The feature that stands out on this target is a glutamate exposed on a helix, a fixed negative charge bordered by small and greasy side chains. The target is UPF0102 protein SAMN05421779_104404 from Rhodospirillales, possibly shown here as a single domain, and the binder is a nanobody.

Target sequence: MIETPPTADSKGRRAENVAALTLRFLGWQIEARRFTSGRGSGAGEVDLVARKGPVLAFIEVKARPTTTEALEAVTADQRQRIARAAEGWIAKHPSDAQAQIRFDVIAVPASGRPLHLADAWRPEPEDSAKPRERWRGFAQNT

Starting nanobody: QVQLQESGGGLVQAGGSLRLSCAASGSIESFPTVGWYRQAPGKQREFVAISFRGKNIYAGSVKGRFTISRDNAKNTVYLQMNSLEPEDTAVYYCNVNTYDSSYWGQGTQVTVSA

Co-folded model of the target and the binder:
């Protein structure tokens, strides 16, 4: 190899640049790149915040050949960080609460066109209450 | 398609309280954002209160006086309005957003007399 192999961060920056250019070409306004909010375990982070019409999308970019692989690469921890980034964004930009908030993934293959998976995932509601007992319905419905 | 019905508006004296309700035709638990906005005559619609993922955000003019909440079991969004001032007089609109659509109620009038 004539040059230093790309680091994971360098490869991710190239994929992000490609994704951002593609989005702009398709009529998206890039509102922020590498947006962060909060501190410590409550911190939020997302690769791109972009707008098109009524949609405000929080977009994670993965250097992967397919949208399936890109989606699988967005871990549960990353989904939580992205959701927290959306919370931080809305706190800073309350007028954007009227937008249709969406969570997207862009796959950027080594060659070929970026693949945009719109509405790729949805955060779980903050309320994570468990069923009180697995037999509550049994006892109540019999 | 989600339908919204606001209620609880009316005439109240300054210093009084009102509770606005917004009943949705579908489950509000799946909505990323719910909120209240208001529009006074001759003014642009302004944000009042927003709830997003358990985080409540208020306009500075109402912070500490108004409280947004949800009752997911009743598919209803509330706005508790305390210490009302004449400047709070407006039509109040409920807004809910799904991941691909925005829905608005028809509005409810709140009038605060001196």
């Amino acid at each position: 190899m004539i040059e230093t192999p790309p680091t994971a961060d360098s490869k991710g920056r190239r994929a992000e640049n490609v994704a951002a250019l593609t989005l702009r070409f398709l009529g998206w306004q890039i509102e922020a790149r590498r947006f962060t909010s909060g501190r410590g375990s409550g911190a939020g982070e997302v690769d791109l915040v972009a707008r098109k019409g009524p949609v405000l999308a929080f977009i994670e970019v993965k250097a992967r050949p397919t949208t399936t692989e890109a989606l699988e690469a967005v871990t549960a921890d990353q989904r939580q960080r992205i959701a927290r980034a959306a919370e931080g964004w809305i706190a800073k930009h309350p007028s954007d609460a009227q937008a249709q908030i969406r969570f997207d993934v862009i796959a950027v293959p080594a060659s070929g066109r970026p693949l945009h998976l719109a509405d790729a995932w949805r955060p779980e509601p903050e309320d994570s209450a468990k069923p009180r007992e697995r037999w509550r319905g049994f006892a109540q419905n019999t | 398609q989600v339908q919204l019905q606001e209620s609880g508006g009316g005439l109240v004296q300054a210093g009084g309280s009102l509770r606005l309700s917004c009943a949705a035709s579908g489950s509000i638990e799946s909505f990323p954002t719910v909120g209240w906005y208001r529009q006074a005559p001759g003014k642009q619609r302004e944000f009042v209160a927003i709830s997003f993922r358990g985080k409540n955000i208020y306009a500075g003019s109402v912070k500490g006086r108004f409280t947004i909440s949800r009752d997911n079991a009743k598919n209803t969004v509330y706005l508790q309005m305390n210490s009302l001032e004449p400047e709070d007089t407006a039509v109040y609109y409920c807004n809910v957003n799904t991941y691909d659509s925005s829905y608005w109620g028809q509005g409810t009038q709140v009038t605060v007399s001196a």

Residues are numbered sequentially along each chain, so nanobody positions do not follow antibody numbering schemes. Every structure here is a model, and every effect on binding is a prediction drawn from such models, not a measurement.

The glutamate is Glu87. Along the same helical face lie the target's Ala83, Ala86, Ile90, Ala91, Pro94, Ala97 and Gln98, with the strand residue Ile101 beside them. Loops add another acid, Glu126, along with Arg122 and Pro123. In the starting model, the nanobody's CDR2 covers much of this surface: Ile50 sits against Pro94 and Ala97, Phe52 against Ala86, Glu87, Ile90 and Ile101, and Arg53 forms salt bridges with Glu87 and Glu126. From CDR3, Tyr99 reaches Phe103, Arg122 and Pro123. The framework residues Tyr37, Phe47 and Trp104 border Pro94 and Gln98.

The first mutant has arginine in place of Gly54, in CDR2. The glycine has no side chain and comes only lightly near the target's Glu126. Where arginine is introduced, this binder's predicted affinity climbs, and the mutant becomes the reference. Arg54 makes only light contact with Glu87 and Glu126, so the model offers a modest explanation at most: a positive charge probably suits a patch with two acids.

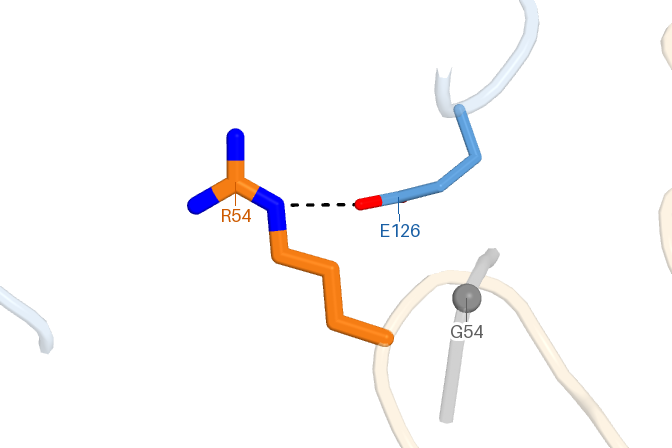
Close-up of arginine in place of Gly54, with the old side chain gray, the new one orange and the target's Glu126 blue. These views use one predicted model apiece and draw its polar contacts as dashes; some don't hold up in repeat predictions, and the text doesn't count them.

The next mutant has serine in place of Arg53, the neighboring CDR2 residue. In the reference, Arg53 lies against the target's Ala83 and Glu87, forms a salt bridge with Glu87, and hydrogen-bonds through its side chain to the backbone of Glu124. Were the binder to take on this serine, the expected result would be a loss of binding, so the reference is unchanged. Ser53 still touches Glu87 and hydrogen-bonds to it, and the nanobody's Thr33 gains contact with Ala97. A short, uncharged side chain cannot replace the salt bridge, which is the likely cost.

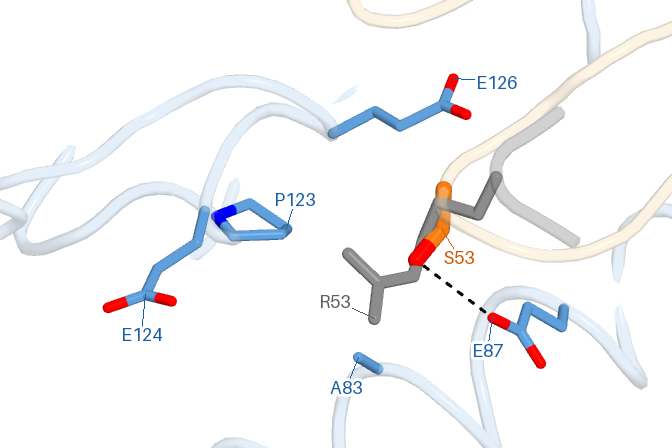
Close-up of serine in place of Arg53, with the target's Ala83, Glu87, Pro123, Glu124 and Glu126.

Another mutant combines leucine in place of Pro32 in CDR1 with three CDR2 mutations: tyrosine in place of Phe52, glycine in place of Arg54, and arginine in place of Lys55. Pro32 has no steady contact with the target. Phe52 covers Ala86, Glu87, Ile90 and Ile101, Arg54 lies lightly near Glu87 and Glu126, and Lys55 rests on Glu87. What this set does to predicted binding is weaken it, and the reference stands. The binder shifts on the target. Leu32 reaches Ile101, but Tyr52 no longer does, Gly54 is left near Glu126 alone, and Arg55 meets Glu87 only lightly. Losing the positive charge at position 54 may contribute, though the four mutations cannot be separated here.

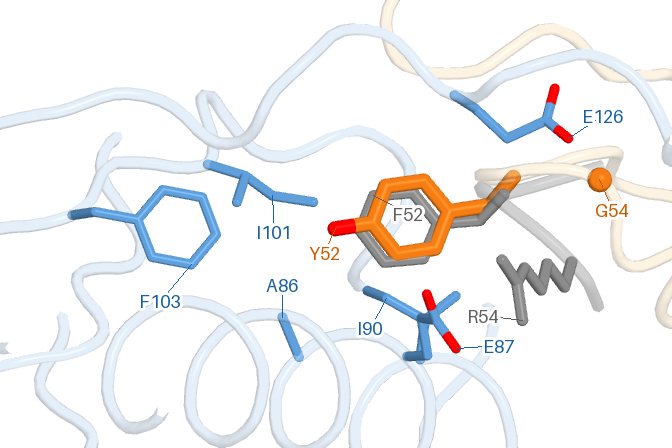
Close-up of tyrosine in place of Phe52 and glycine in place of Arg54, with the target's Ala86, Glu87, Ile90, Ile101, Phe103 and Glu126.

One mutant has leucine in place of Ile50, a CDR2 residue that lies against the target's Pro94 and Ala97. Where leucine is introduced, the predicted affinity slips, and the reference is kept. Leu50 holds on to Pro94 but exchanges Ala97 for Ile90, and the binder shifts. The two side chains are equally greasy, so the difference probably lies in shape.

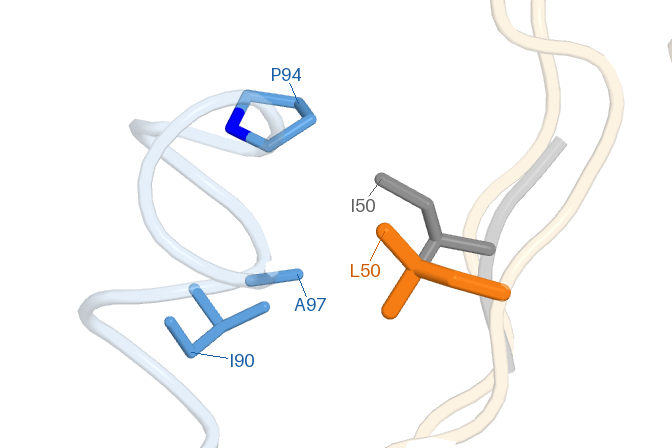
Close-up of leucine in place of Ile50, with the target's Ile90, Pro94 and Ala97.

Position 53 comes up again, now with lysine in place of Arg53. The arginine's contacts are those already described: Ala83, the salt bridge with Glu87, and the backbone of Glu124. Were the binder to take on this lysine, the predicted result would be a large loss of binding, so the reference keeps its arginine. The model does not place Lys53 reliably, and so its contacts cannot explain the result. Since lysine also carries a positive charge, charge alone seems not to be enough here.

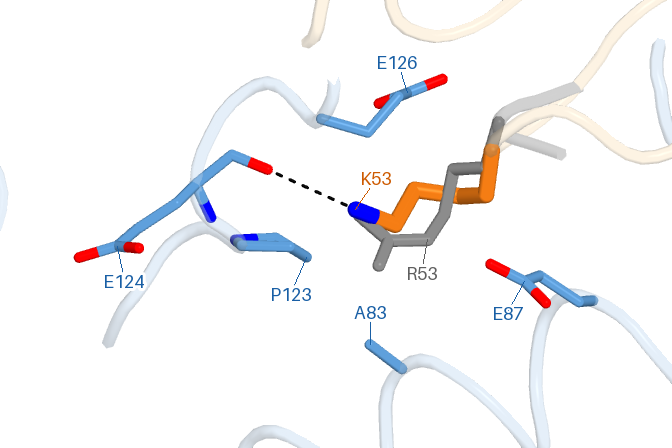
Close-up of lysine in place of Arg53, with the target's Ala83, Glu87, Pro123, Glu124 and Glu126.

The next mutant has leucine in place of Pro32 as its only mutation. This CDR1 proline makes no steady contact with the target. What the leucine does to predicted binding is strengthen it by a large margin, and the mutant becomes the new reference. Leu32 rests on Ile101, a natural match between two greasy side chains. The binder also shifts: Thr33 now meets Ala97, Arg53 meets Glu126, and the nanobody's Asn95 hydrogen-bonds to Gln98, while Tyr37 loses its packing against Gln98 and Ile57 its contact with Ile90.

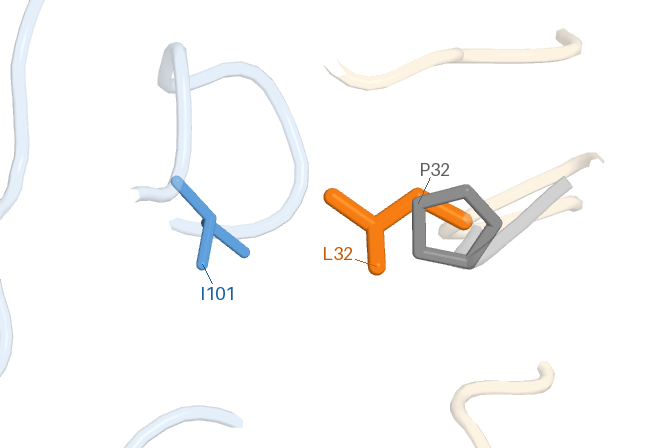
Close-up of leucine in place of Pro32, with the target's Ile101.

A further mutant carries serine in place of Thr33, leucine in place of Ile50, leucine in place of Phe52, and proline in place of Tyr99. In the reference, Thr33 packs against Ala97 and hydrogen-bonds through its side chain to that residue's backbone. Ile50 covers Pro94 and Ala97, Phe52 covers Ala86, Glu87 and Ile90, and Tyr99 meets Phe103 and Arg122. Where these four are introduced, the predicted affinity slips a long way, leaving the reference in place. None of the new side chains is placed with confidence. The set removes two aromatic rings from the interface, a plausible cost, but no single mutation can be blamed.

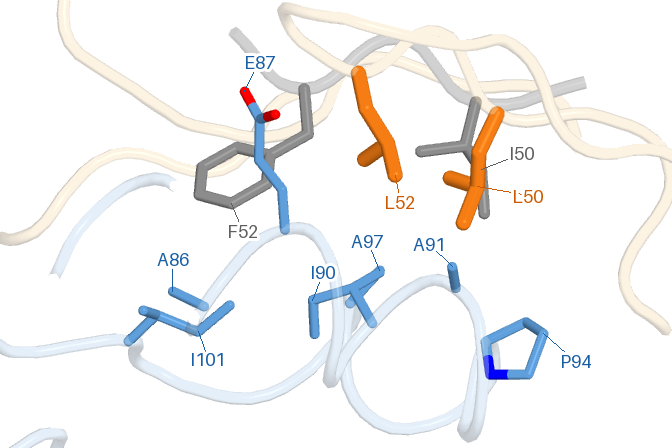
Close-up of leucine in place of Phe52 and of Ile50, with the target's Ala86, Glu87, Ile90, Ala91, Pro94, Ala97 and Ile101.

Another mutant has threonine in place of Ile57, at the far end of CDR2, where the isoleucine lies against Ala91. Were the binder to take on this threonine, the expected result would be essentially no change in binding, and the reference remains as it was. Thr57 still lies against Ala91, though Asn95 loses its hydrogen bond to Gln98. A small neighbor such as alanine probably asks little of the side chain facing it.

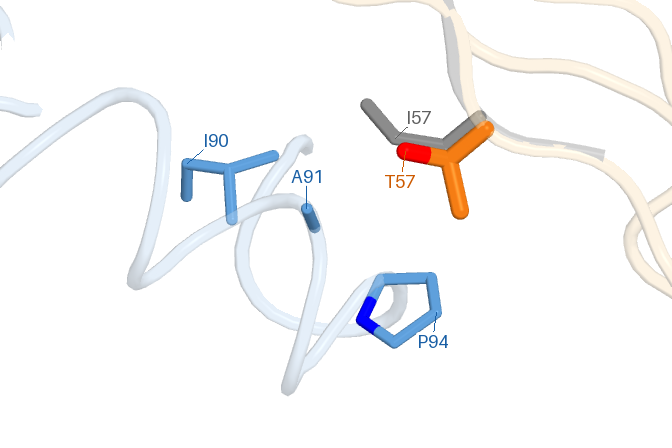
Close-up of threonine in place of Ile57, with the target's Ile90, Ala91 and Pro94.

The following mutant has isoleucine in place of Leu32, threonine in place of Phe52, glycine in place of Ile57, and glutamine in place of Ser102 in CDR3. Leu32 rests on Ile101, Phe52 on Ala86, Glu87 and Ile90, and Ile57 on Ala91, while Ser102 only grazes Gln98. What this set does to predicted binding is weaken it severely, so the reference holds. Ile32 keeps Ile101, Thr52 hydrogen-bonds to Glu87, and Gln102 packs against Gln98 and hydrogen-bonds through its side chain to that residue's backbone. Yet the binder shifts, Thr33 loses its contacts with Ala97, and Ile50 loses Pro94. The smaller side chains at positions 52 and 57 may leave the helix less well covered, but the mutations cannot be told apart.

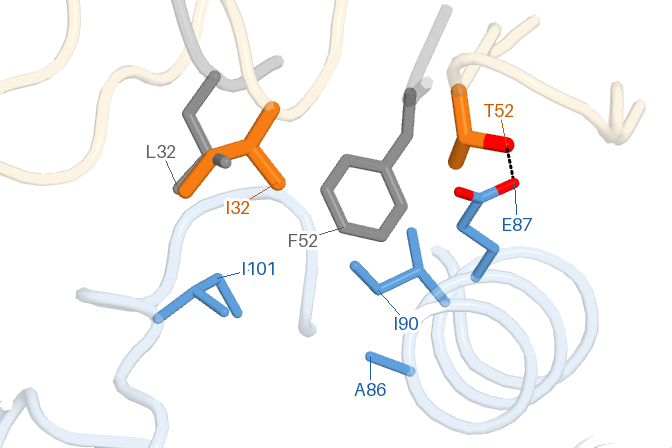
Close-up of threonine in place of Phe52 and isoleucine in place of Leu32, with the target's Ala86, Glu87, Ile90 and Ile101.

In CDR3, one mutant has serine in place of the nanobody's Asn97, which only grazes the target's Ala97 and Gln98. Where serine is introduced, the predicted affinity slips, and the reference is retained. Ser97 makes similarly light contact, now extending to Ala99. As the binder shifts, the hydrogen bonds from Tyr37 and Asn95 to Gln98 disappear, although Tyr37 now packs against Gln98 and Ile57 against Ile90. The lost polar contacts may account for the drop.

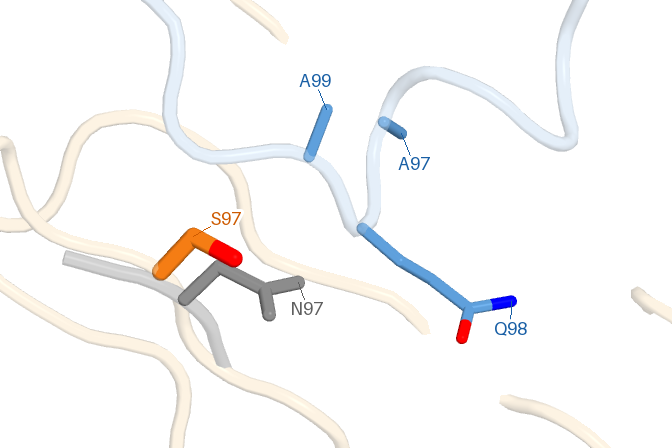
Close-up of serine in place of Asn97, with the target's Ala97, Gln98 and Ala99.

Two positions further along CDR3, a mutant has glutamine in place of Tyr99, whose ring lies against Phe103 and Arg122. Were the binder to take on this glutamine, the predicted result would be a large loss of binding, so the reference keeps Tyr99. Gln99 holds on to Arg122 but not Phe103. The binder shifts, and Arg53 loses its salt bridge with Glu126. Losing an aromatic contact together with a charge pair plausibly explains the result.

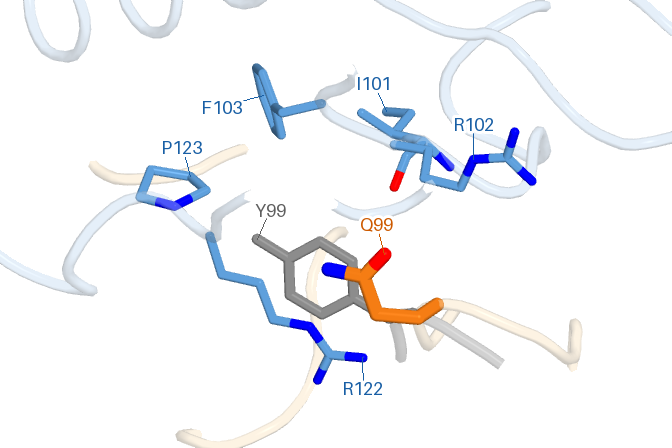
Close-up of glutamine in place of Tyr99, with the target's Ile101, Arg102, Phe103, Arg122 and Pro123.

Position 97 also receives tyrosine in place of Asn97, again replacing a residue that only grazes Ala97 and Gln98. What the tyrosine does to predicted binding is weaken it greatly, and the reference is not replaced. Tyr97 itself gains contacts, packing against Ala99 and Gln100 and hydrogen-bonding through its side chain to their backbones. Thr33, however, loses both its packing and its hydrogen bond at Ala97. The added bulk probably disturbs its surroundings more than its own contacts repay.

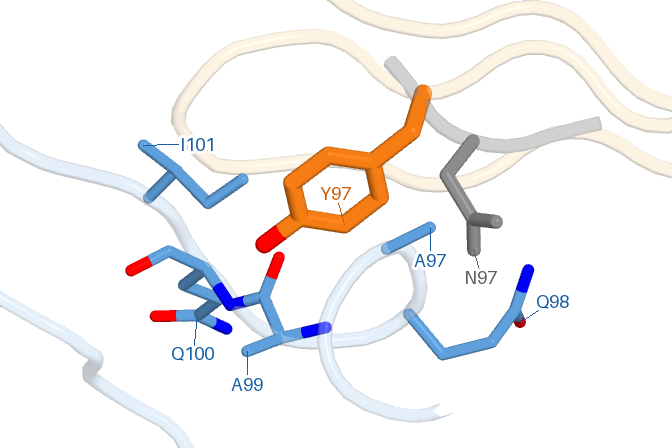
Close-up of tyrosine in place of Asn97, with the target's Ala97, Gln98, Ala99, Gln100 and Ile101.

The next mutant combines asparagine in place of Ser30 in CDR1, leucine in place of Arg53, threonine in place of Ile57, and glutamine in place of Tyr99. Ser30 has no steady contact. Arg53 forms salt bridges with Glu87 and Glu126 and hydrogen-bonds to the backbone of Glu124, Ile57 lies against Ala91, and Tyr99 meets Phe103 and Arg122. Where this set is introduced, the predicted affinity climbs, and the mutant becomes the reference. Leu53 rests on Ala83, Glu87 and Pro123. Thr57 keeps Ala91, while Gln99 packs against Arg122 and hydrogen-bonds both to it and to the backbone of Ile101. Asn30 still touches nothing steadily. The binder shifts, the backbone of Arg54 hydrogen-bonds to Glu87, and Lys55 reaches Ala91, though Asn95 loses Gln98. Greasy contact from Leu53 with Ala83 and Pro123 may offset the lost charge pairs, but no mutant tests that leucine alone.

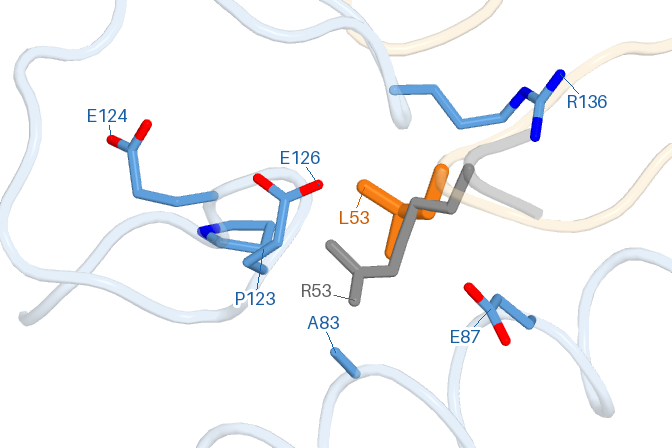
Close-up of leucine in place of Arg53, with the target's Ala83, Glu87, Pro123, Glu124, Glu126 and Arg136.

Another CDR3 mutant has phenylalanine in place of Asp100, which only grazes the target's Gln100. Were the binder to take on this phenylalanine, the expected result would be little or no change in binding, and the reference stays. The backbone of Phe100 hydrogen-bonds to Gln100, and Tyr37 packs against Gln98 after a shift. Because the new bond comes from the backbone, the ring itself seems to matter little.

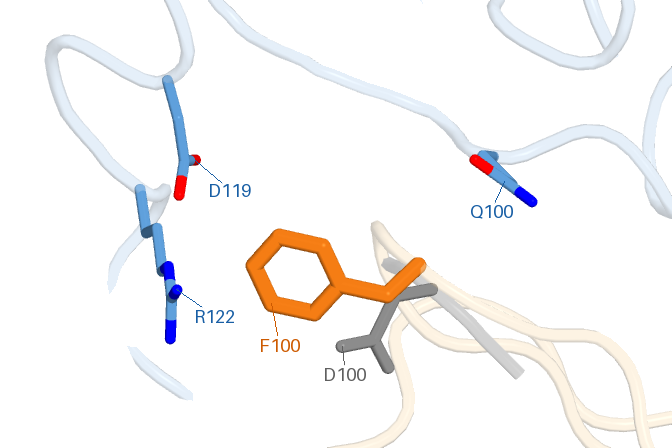
Close-up of phenylalanine in place of Asp100, with the target's Gln100, Asp119 and Arg122.

The same position takes alanine in place of Asp100, starting from the same light contact with Gln100. What the alanine does to predicted binding is leave it about as it is, so the reference is again unchanged. The backbone of Ala100 hydrogen-bonds to Gln100, the binder shifts, Tyr37 packs against Gln98, and Gln99 reaches Arg102. With a small side chain and a large one both tolerated, this spot appears undemanding.

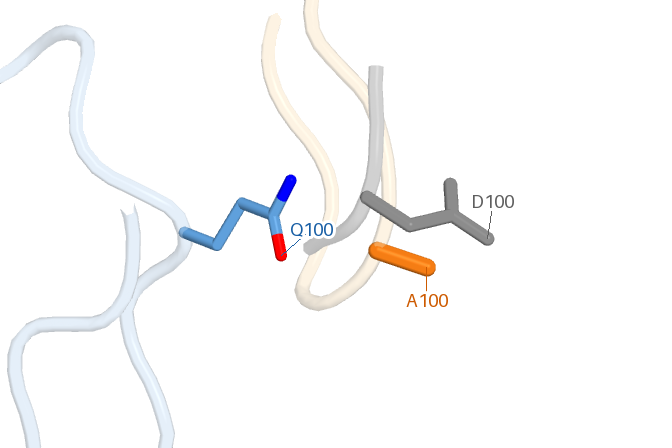
Close-up of alanine in place of Asp100, with the target's Gln100.

The best design overall is therefore the one carrying Asn30, Leu32, Leu53, Arg54, Thr57 and Gln99. It is predicted to bind far more strongly than the starting nanobody, through an interface modeled with confidence.

Best design: QVQLQESGGGLVQAGGSLRLSCAASGSIENFLTVGWYRQAPGKQREFVAISFLRKNTYAGSVKGRFTISRDNAKNTVYLQMNSLEPEDTAVYYCNVNTQDSSYWGQGTQVTVSA

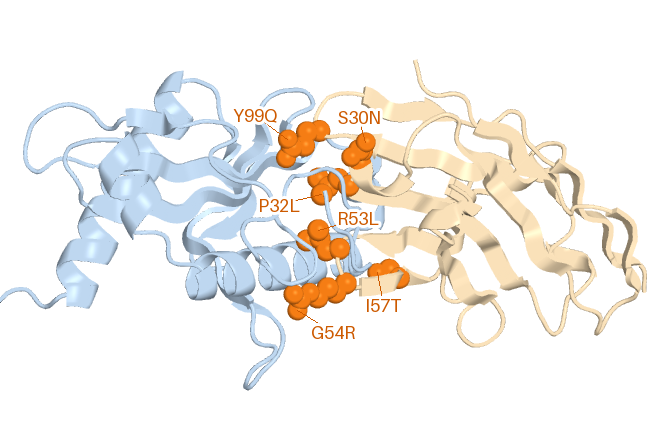
The whole final complex, with the target pale blue, the binder pale orange, and the side chains that differ from the start shown as orange spheres.

For this target, the predictions favor a greasy CDR1 and CDR2 surface laid along the helix, with positive charge near its acids. Position 32 does well with leucine against Ile101. Position 50 favors isoleucine over leucine beside Pro94 and Ala97. Phe52 is worth keeping for its broad cover of the helix, though its replacements were tried only alongside other mutations, as was serine for Thr33, which holds Ala97. Arg54 suits the neighborhood of Glu87 and Glu126. At position 57, threonine serves about as well as isoleucine against Ala91.

Positions 53 and 99 depend on context. With Tyr99 present, Arg53 is favored over serine and, by a wide margin, over lysine; glutamine at 99 is costly while Arg53 remains. Leucine at 53 and glutamine at 99 are predicted to work within the same set of mutations, so they are best considered together. In CDR3, Asn97 is better left alone, above all not exchanged for a bulky tyrosine, whereas position 100 has room for change.